Editing an antibody Fv against yeast Mdy2

The target is the ubiquitin-like protein Mdy2 from Saccharomyces cerevisiae: MAHHHHHHVDDDDKMDNAAVHLTLKKIQAPKFSIEHDFSPSDTILQIKQHLISEEKASHISEIKLLLKGKVLHDNLFLSDLKVTPANSTITVMIKPNP

The starting Fv, numbered sequentially along each chain, is: VH: EVQLQQSGAELVKPGASVKLSCKASGYTFTDHDMHWVKQRPGQGLEWIGLIDPKDDITYYNEKFKTRATLTVDKSSSTAYMQLSSLTSEDSAVYYCARGPGNRYYSYLEVWGTGTTVTVSS VL: QIVLTQSPALMAASPGEKVTITCSVSSSISTSYLHWYQQKSETSPKPWIYGASNLVSGVPIRFSGSGSGTSYSLTISSLEAEDAATYYCQQTLDLPLTFGGGTKLEIK

This is the structural model for those sequences.
Amino acid sequence: MAHHHHHHVDDDDKMDNAAVHLTLKKIQAPKFSIEHDFSPSDTILQIKQHLISEEKASHISEIKLLLKGKVLHDNLFLSDLKVTPANSTITVMIKPNP
Amino acid sequence: EVQLQQSGAELVKPGASVKLSCKASGYTFTDHDMHWVKQRPGQGLEWIGLIDPKDDITYYNEKFKTRATLTVDKSSSTAYMQLSSLTSEDSAVYYCARGPGNRYYSYLEVWGTGTTVTVSS
Amino acid sequence: QIVLTQSPALMAASPGEKVTITCSVSSSISTSYLHWYQQKSETSPKPWIYGASNLVSGVPIRFSGSGSGTSYSLTISSLEAEDAATYYCQQTLDLPLTFGGGTKLEIK
């Protein structure tokens, strides 16, 4: 519905964007592969937070995410990823604290 | 019994390409990643990359990313590595090695027989 | 990338001696991600020790592994002639997977 001449409201971000469907795949043992829909306005940090909520890791600092072999930094927006049906898998590496 | 049988020795010219095969038997091919490792004569082991046969997703060592291509044929339980733009530095033994399934530890559990590639000058 | 440095590169020892081979890792890793392989002349590497200290099935009990953080070792309590081989450490914490340069163990 109509806007209030506000900027930076969450509703505007969600109204204009389709969900970003990602597969989160850990290749280290023990392996997992899980799917989730994110907002294009989410960042890589939200992927890490989702992994914690799914009990796949304990802390953000343990999680390294890659797309096509490139490390994805926490502040990168998902809308900036070149996700296609053939390229929607994010690699998860878990580095437990020694 | 788990086996990884690799293709025979290759003699190739500089600038050419080679495609090596690794036939897996004795396990469910799609349950384990397949890795490729290079060993030059008298030198150590160097990881090239891996492929997951379940979804064909690949991961490469940056050193090989522009020249190496990993593929699988699920119907024949065979993994392949193609290496292009060969030089004398590519003369080596190349191993395939089966990675982890759902085990806790991520080591290379079974190694293939190795394929010797010789790049003639 | 994580660099593994093995020491010594080459050694010789007599049957019955205790042998220790070291693997230094460029950044601290969990023991679960440090592994050892044995390779004899003209053969493929064989998994030998996994997770720093666990023997692969069939490995003689005279072998042991230990370490934590950045320093790991493989020890043979009483060397036998069949132990002549090259030993490699490997890390599987991060990509690219990397190996140590190897330690060639010879029998005097």

All structures and binding effects described here are computed, not measured.

Q: How would heavy Pro100 to Leu change engagement with the target?

A: It is predicted to weaken it. In the starting design, the current lead, this CDR-H3 proline rests against target Ala29. The leucine variant cannot be placed reliably on the target. Proline restricts the backbone, so the edit may cost loop shape as well as a snug contact.

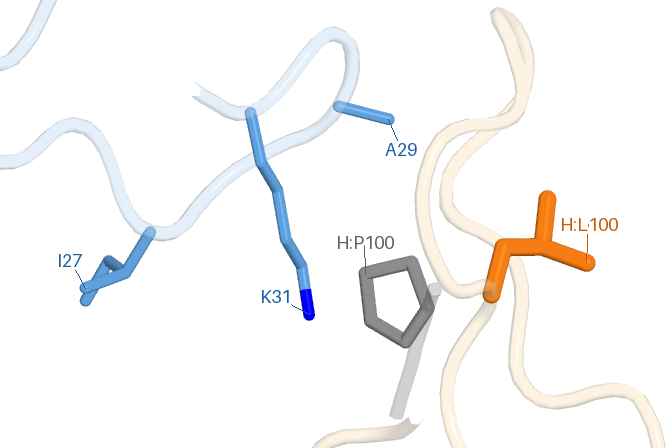
Heavy Pro100 to Leu near target Ile27, Ala29 and Lys31, with the old side chain gray, the new one orange and target residues blue. The close-ups each come from a single predicted structure, whose polar contacts are dashed; the description keeps to bonds found in a majority of the models.

Q: Is heavy Asp33 to Gln, with light Ser28 to Val, an improvement or a regression?

A: A large predicted regression. Heavy Asp33, in CDR-H1, forms a salt bridge with target Lys31, while light Ser28, in CDR-L1, has no lasting contact. No dependable binding arrangement emerges. Losing the charge is a plausible cause, though the edits are not separated.

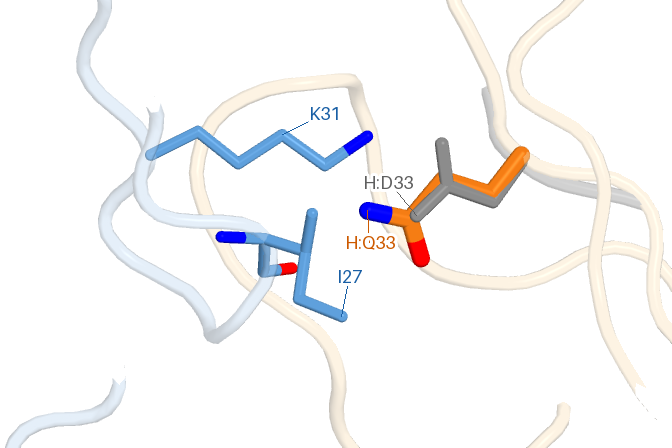
Heavy Asp33 to Gln, overlaid on the lead's pose, with target Ile27 and Lys31.

Q: Do heavy Asp55 to Tyr, light Tyr33 to Lys and light Asp94 to Glu favor binding or disfavor it?

A: They strongly disfavor it in the prediction. Heavy Asp55 (CDR-H2) pairs with target Lys25, light Tyr33 (CDR-L1) lies against target Pro96, and light Asp94 (CDR-L3) bridges to target Lys64 and Lys95. The variant's position is uncertain. Removing an acid, replacing a ring with a positive charge and lengthening another acid could each contribute.

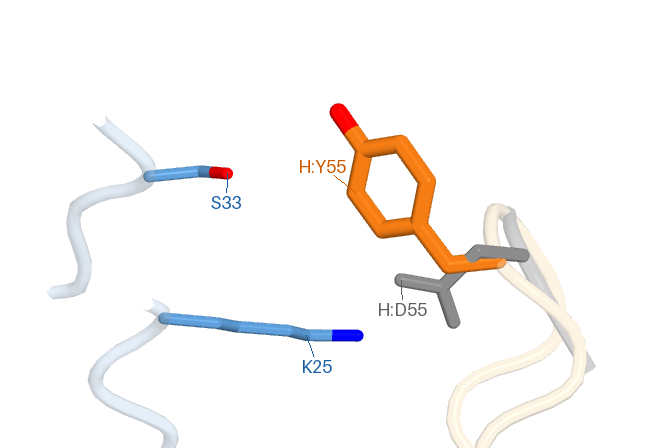
Heavy Asp55 to Tyr, overlaid on the lead's pose, with target Lys25 and Ser33.

Q: Would heavy Asp33 to Phe, with light Ile29 to Met, help or hurt the interaction?

A: The pair is expected to hurt badly, and it yields no trustworthy complex. Phenylalanine offers bulk but no charge to replace the salt bridge to target Lys31. Light Ile29 makes no regular target contact, but changing it could disturb CDR-L1.

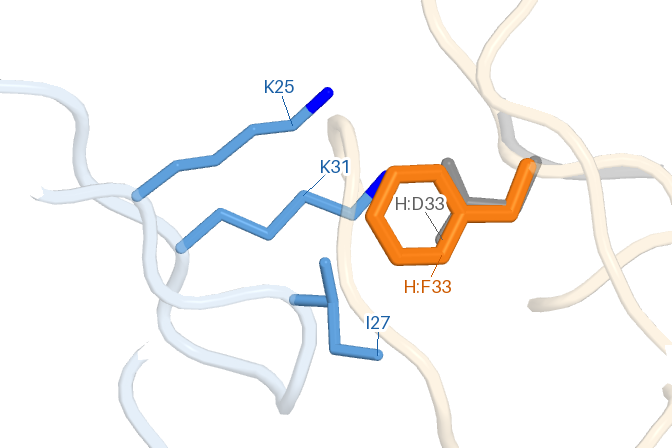
Heavy Asp33 to Phe, overlaid on the lead's pose, with target Lys25, Ile27 and Lys31.

Q: With heavy Tyr59 to Leu, Tyr104 to Ser and Tyr105 to Leu, would the binder hold on more firmly?

A: No, far less firmly, as modelled. Heavy Tyr59 (CDR-H2) covers target Ile27 and Thr91 and hydrogen-bonds to the latter. In CDR-H3, Tyr104 leans on target Pro30 and Tyr105 grazes target Ala29. The variant finds no convincing placement, perhaps because so much aromatic surface disappears together.

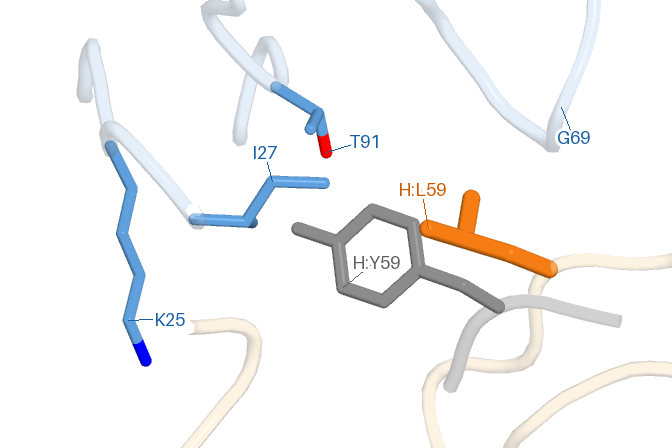
Heavy Tyr59 to Leu with target Lys25, Ile27, Gly69 and Thr91.

Q: How would light Asp94 to His change engagement?

A: It sharply weakens predicted engagement. The aspartate lies against target Lys95 and forms salt bridges with it and target Lys64. With histidine, which is bulkier and mostly neutral, the bound arrangement is unresolved. This edit stands alone, suggesting that the site suits a small acid.

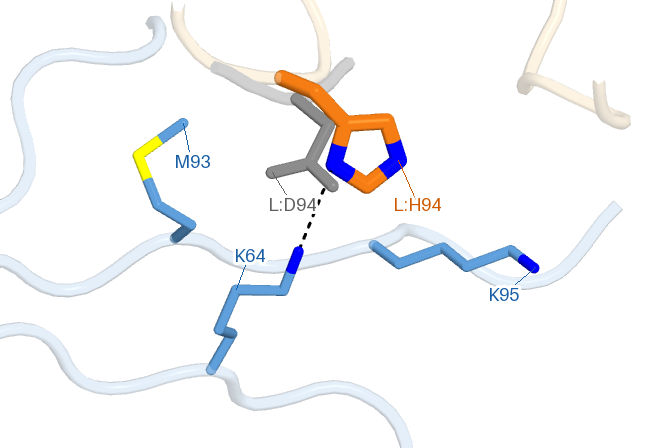
Light Asp94 to His with target Lys64, Met93 and Lys95.

Q: Is heavy Gly101 to Leu an improvement or a regression?

A: A large regression, by computation. This CDR-H3 glycine only brushes target Lys31, and the leucine variant cannot be positioned with confidence. So faint a contact does not explain the drop. The loop may need glycine's backbone freedom or lack room for a side chain.

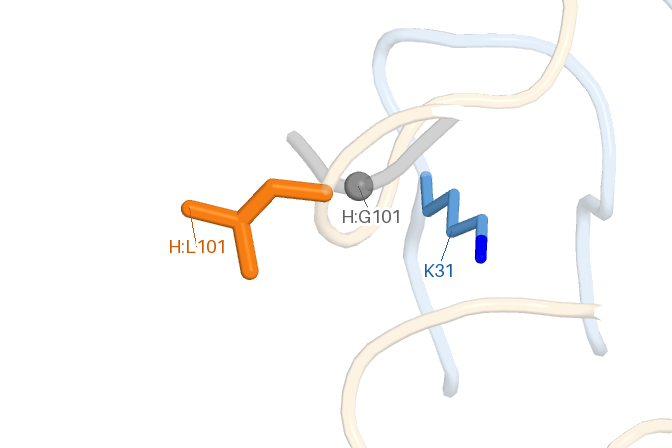
Heavy Gly101 to Leu, overlaid on the lead's pose, with target Lys31.

Q: Does heavy Tyr59 to Arg favor binding or disfavor it?

A: It is predicted to disfavor it heavily, leaving no reliable pose. Tyrosine lays a flat ring over target Ile27 and Thr91, with a hydrogen bond to the threonine. Arginine can also donate hydrogen bonds, but a flexible, charged chain is probably a poor substitute for that ring.

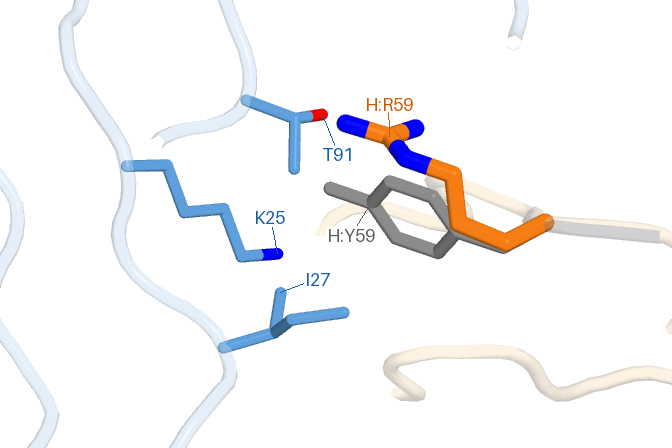
Heavy Tyr59 to Arg, overlaid on the lead's pose, with target Lys25, Ile27 and Thr91.

Q: Would heavy Ile57 to Leu help or hurt?

A: It hurts the modelled interaction. This CDR-H2 isoleucine sits against target Thr89, whereas the leucine variant has no clear placement. The two residues are equally large and similarly hydrophobic, so isoleucine's branching close to the backbone may be what matters.

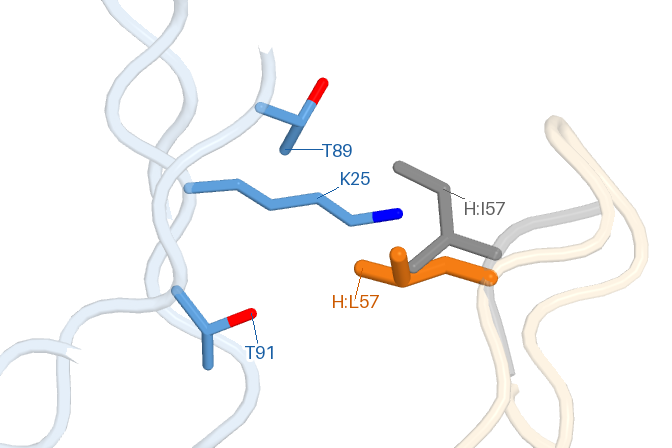
Heavy Ile57 to Leu with target Lys25, Thr89 and Thr91.

Q: With heavy Asp33 to Glu and light Ile29 to Val, would the binder hold on more firmly?

A: No, its predicted hold is much weaker, and its position is in doubt. Glutamate keeps the charge that pairs with target Lys31 but reaches farther. Together with the glutamine and phenylalanine variants, this suggests a need for both aspartate's length and its charge. However, each also carries a CDR-L1 edit away from the contacts, as here, so the inference is tentative.

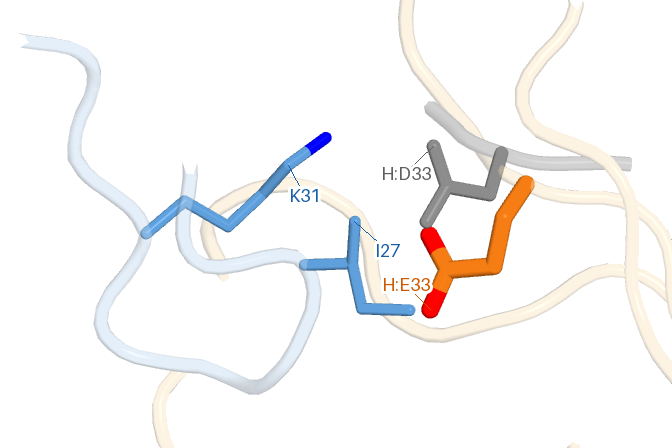
Heavy Asp33 to Glu with target Ile27 and Lys31.

Q: How would heavy Ser106 to Asp change engagement?

A: It greatly strengthens predicted engagement. The CDR-H3 serine hydrogen-bonds to the backbone of target Ala29. Aspartate keeps that bond, fits against target Gln28 and Ala29, and adds a salt bridge to target Lys31. The likely benefit is a complementary charge gained without giving up the existing bond. This design becomes the current lead.

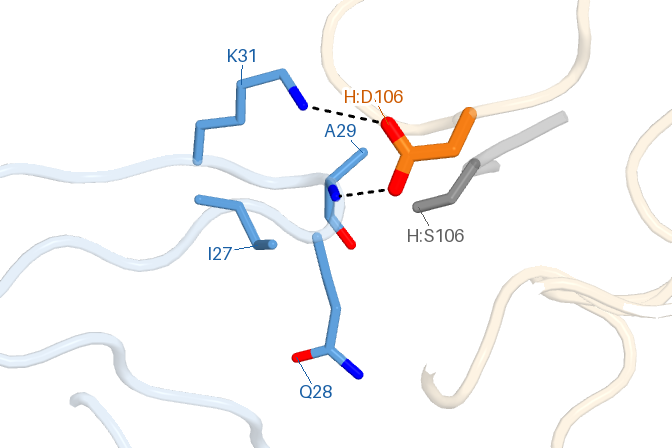
Heavy Ser106 to Asp with target Ile27, Gln28, Ala29 and Lys31.

Q: Are heavy Asp31 to Ser, heavy Glu109 to Ala and light Leu95 to Phe together an improvement or a regression?

A: A predicted improvement, and all three carry forward into the current lead. Neither heavy position, in CDR-H1 and CDR-H3 respectively, has a steady target contact before or after. In CDR-L3, Leu95 meets target Ile27 and Met93, and phenylalanine extends that contact to target Gln28. Its broad ring plausibly suits this largely nonpolar patch, but the gain belongs to the set.

Other contacts shift too. Heavy Tyr59 gives up target Thr91, hydrogen bond included, and gains target Met93. Heavy Arg103 gains hydrogen bonds to the backbone of target Lys31, while light Leu93 loses its backbone bond to target Gln28.

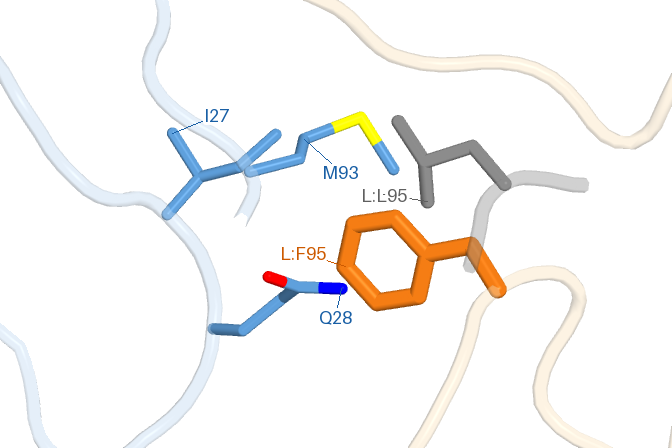
Light Leu95 to Phe with target Ile27, Gln28 and Met93.

Q: Do heavy Tyr104 to Ser and heavy Asp106 to Gly favor binding or disfavor it?

A: They disfavor computed binding. Tyr104 packs against target Pro30, whereas serine only skims it and Ala29. Glycine loses Asp106's salt bridge to target Lys31 and its hydrogen bond and close fit with Ala29. Heavy Arg103 also lets go of the Lys31 backbone. New hydrogen bonds, from the heavy Pro100 backbone to target Lys31 and from light Asp94 to target Gln28, apparently do not compensate.

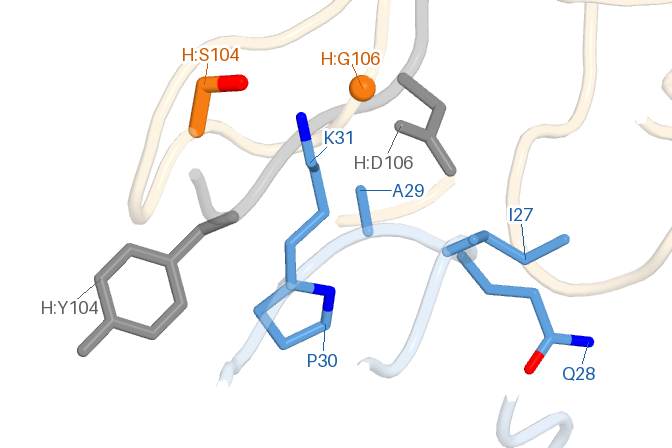
Heavy Tyr104 to Ser and Asp106 to Gly beside target Ile27 through Lys31.

Q: Would heavy Ile57 to Glu and heavy Tyr59 to Asp help or hurt?

A: They are expected to hurt severely, and no credible complex emerges. In the current lead, Ile57 contacts target Thr89, and Tyr59 covers target Ile27 and Met93. Although target Lys25 is nearby, these contacts are with uncharged side chains, where shielding acids from water is probably costly.

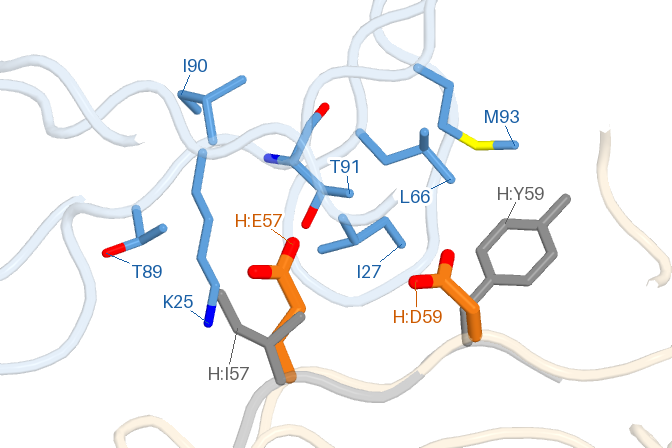
Heavy Ile57 to Glu and Tyr59 to Asp, overlaid on the lead's pose, with target residues including Lys25, Ile27, Thr89 and Met93.

Q: With light Thr92 to Ser and light Leu97 to Tyr, would the binder hold on more firmly?

A: Yes, more firmly in the prediction, and this becomes the current lead. Neither CDR-L3 position has a persistent target contact beforehand. Afterward, Ser92 just reaches target Ala29 and Tyr97 still has none, so any benefit is probably indirect, perhaps through how the loops sit together.

Heavy Asp55 now packs against target Lys25, and heavy Arg103 and Asp106 against target Lys31. Meanwhile, Asp106 loses its hydrogen bond and packing with target Ala29, and light Asp94 its salt bridge to target Lys95.

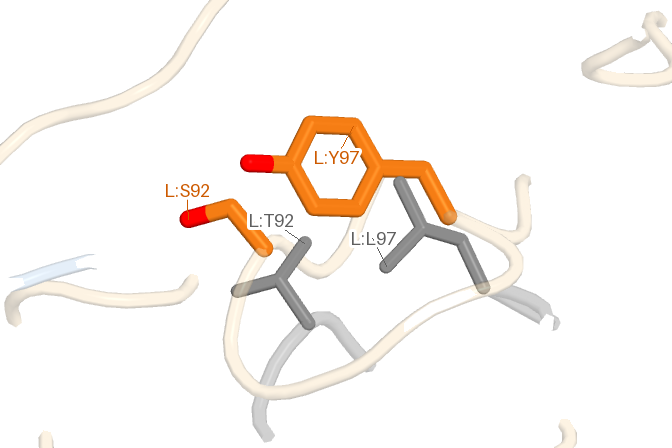
Light Thr92 to Ser and Leu97 to Tyr, with no target residue close enough to draw.

Q: How would light Asp94 to Ser change engagement?

A: It weakens modelled engagement. Asp94 now hydrogen-bonds to target Gln28 and rests on target Pro96. Serine loses the bond and scarcely reaches the proline, and light Ser30 loses a hydrogen bond to the backbone of target Pro98. Aspartate's reach and hydrogen bonding seem useful even without a lysine partner.

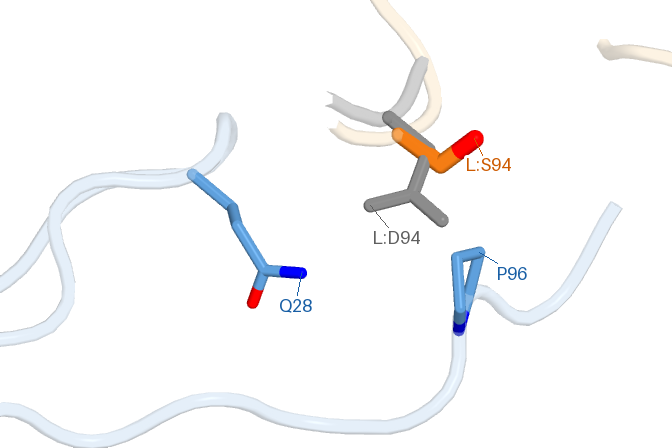
Light Asp94 to Ser with target Gln28 and Pro96.

The best design overall, predicted to bind far better than the start, carries heavy Asp31 to Ser, Ser106 to Asp and Glu109 to Ala, with light Thr92 to Ser, Leu95 to Phe and Leu97 to Tyr: VH: EVQLQQSGAELVKPGASVKLSCKASGYTFTSHDMHWVKQRPGQGLEWIGLIDPKDDITYYNEKFKTRATLTVDKSSSTAYMQLSSLTSEDSAVYYCARGPGNRYYDYLAVWGTGTTVTVSS VL: QIVLTQSPALMAASPGEKVTITCSVSSSISTSYLHWYQQKSETSPKPWIYGASNLVSGVPIRFSGSGSGTSYSLTISSLEAEDAATYYCQQSLDFPYTFGGGTKLEIK

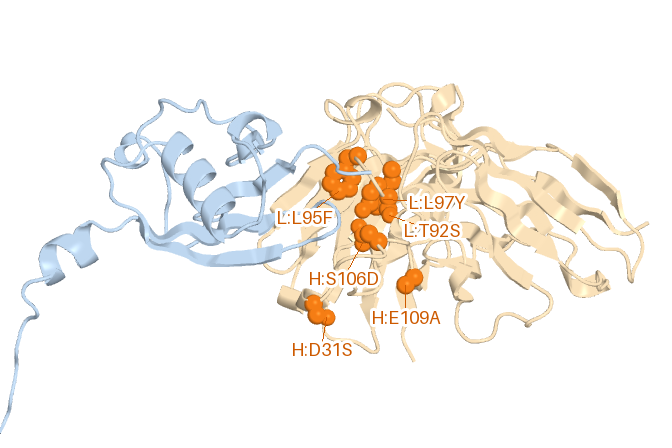
The final complex, with the target pale blue, the binder pale orange and side chains that differ from the start as orange spheres.

For this target, the predictions favor short acids facing its lysines: heavy Asp33 and Asp106 at Lys31, and heavy Asp52 and Asp55 at Lys25. Asp106 has the clearest support, from an edit made alone. They also favor aspartate at light 94, beside target Gln28 and Pro96.

On the uncharged surfaces, they favor heavy Tyr59 and light Phe95 over target Ile27 and Met93, heavy Ile57 against target Thr89, and heavy Tyr104 on target Pro30. Backbone hydrogen bonds from heavy Arg103 to target Lys31 and light Ser30 to target Pro98 round out the modelled interface.

The predictions argue against putting charges at heavy 57 or 59, stripping out contacting aromatic rings, or replacing heavy Pro100 or Gly101 with leucine. Even conservative swaps deserve caution, since isoleucine to leucine at heavy 57 is enough to lower predicted binding.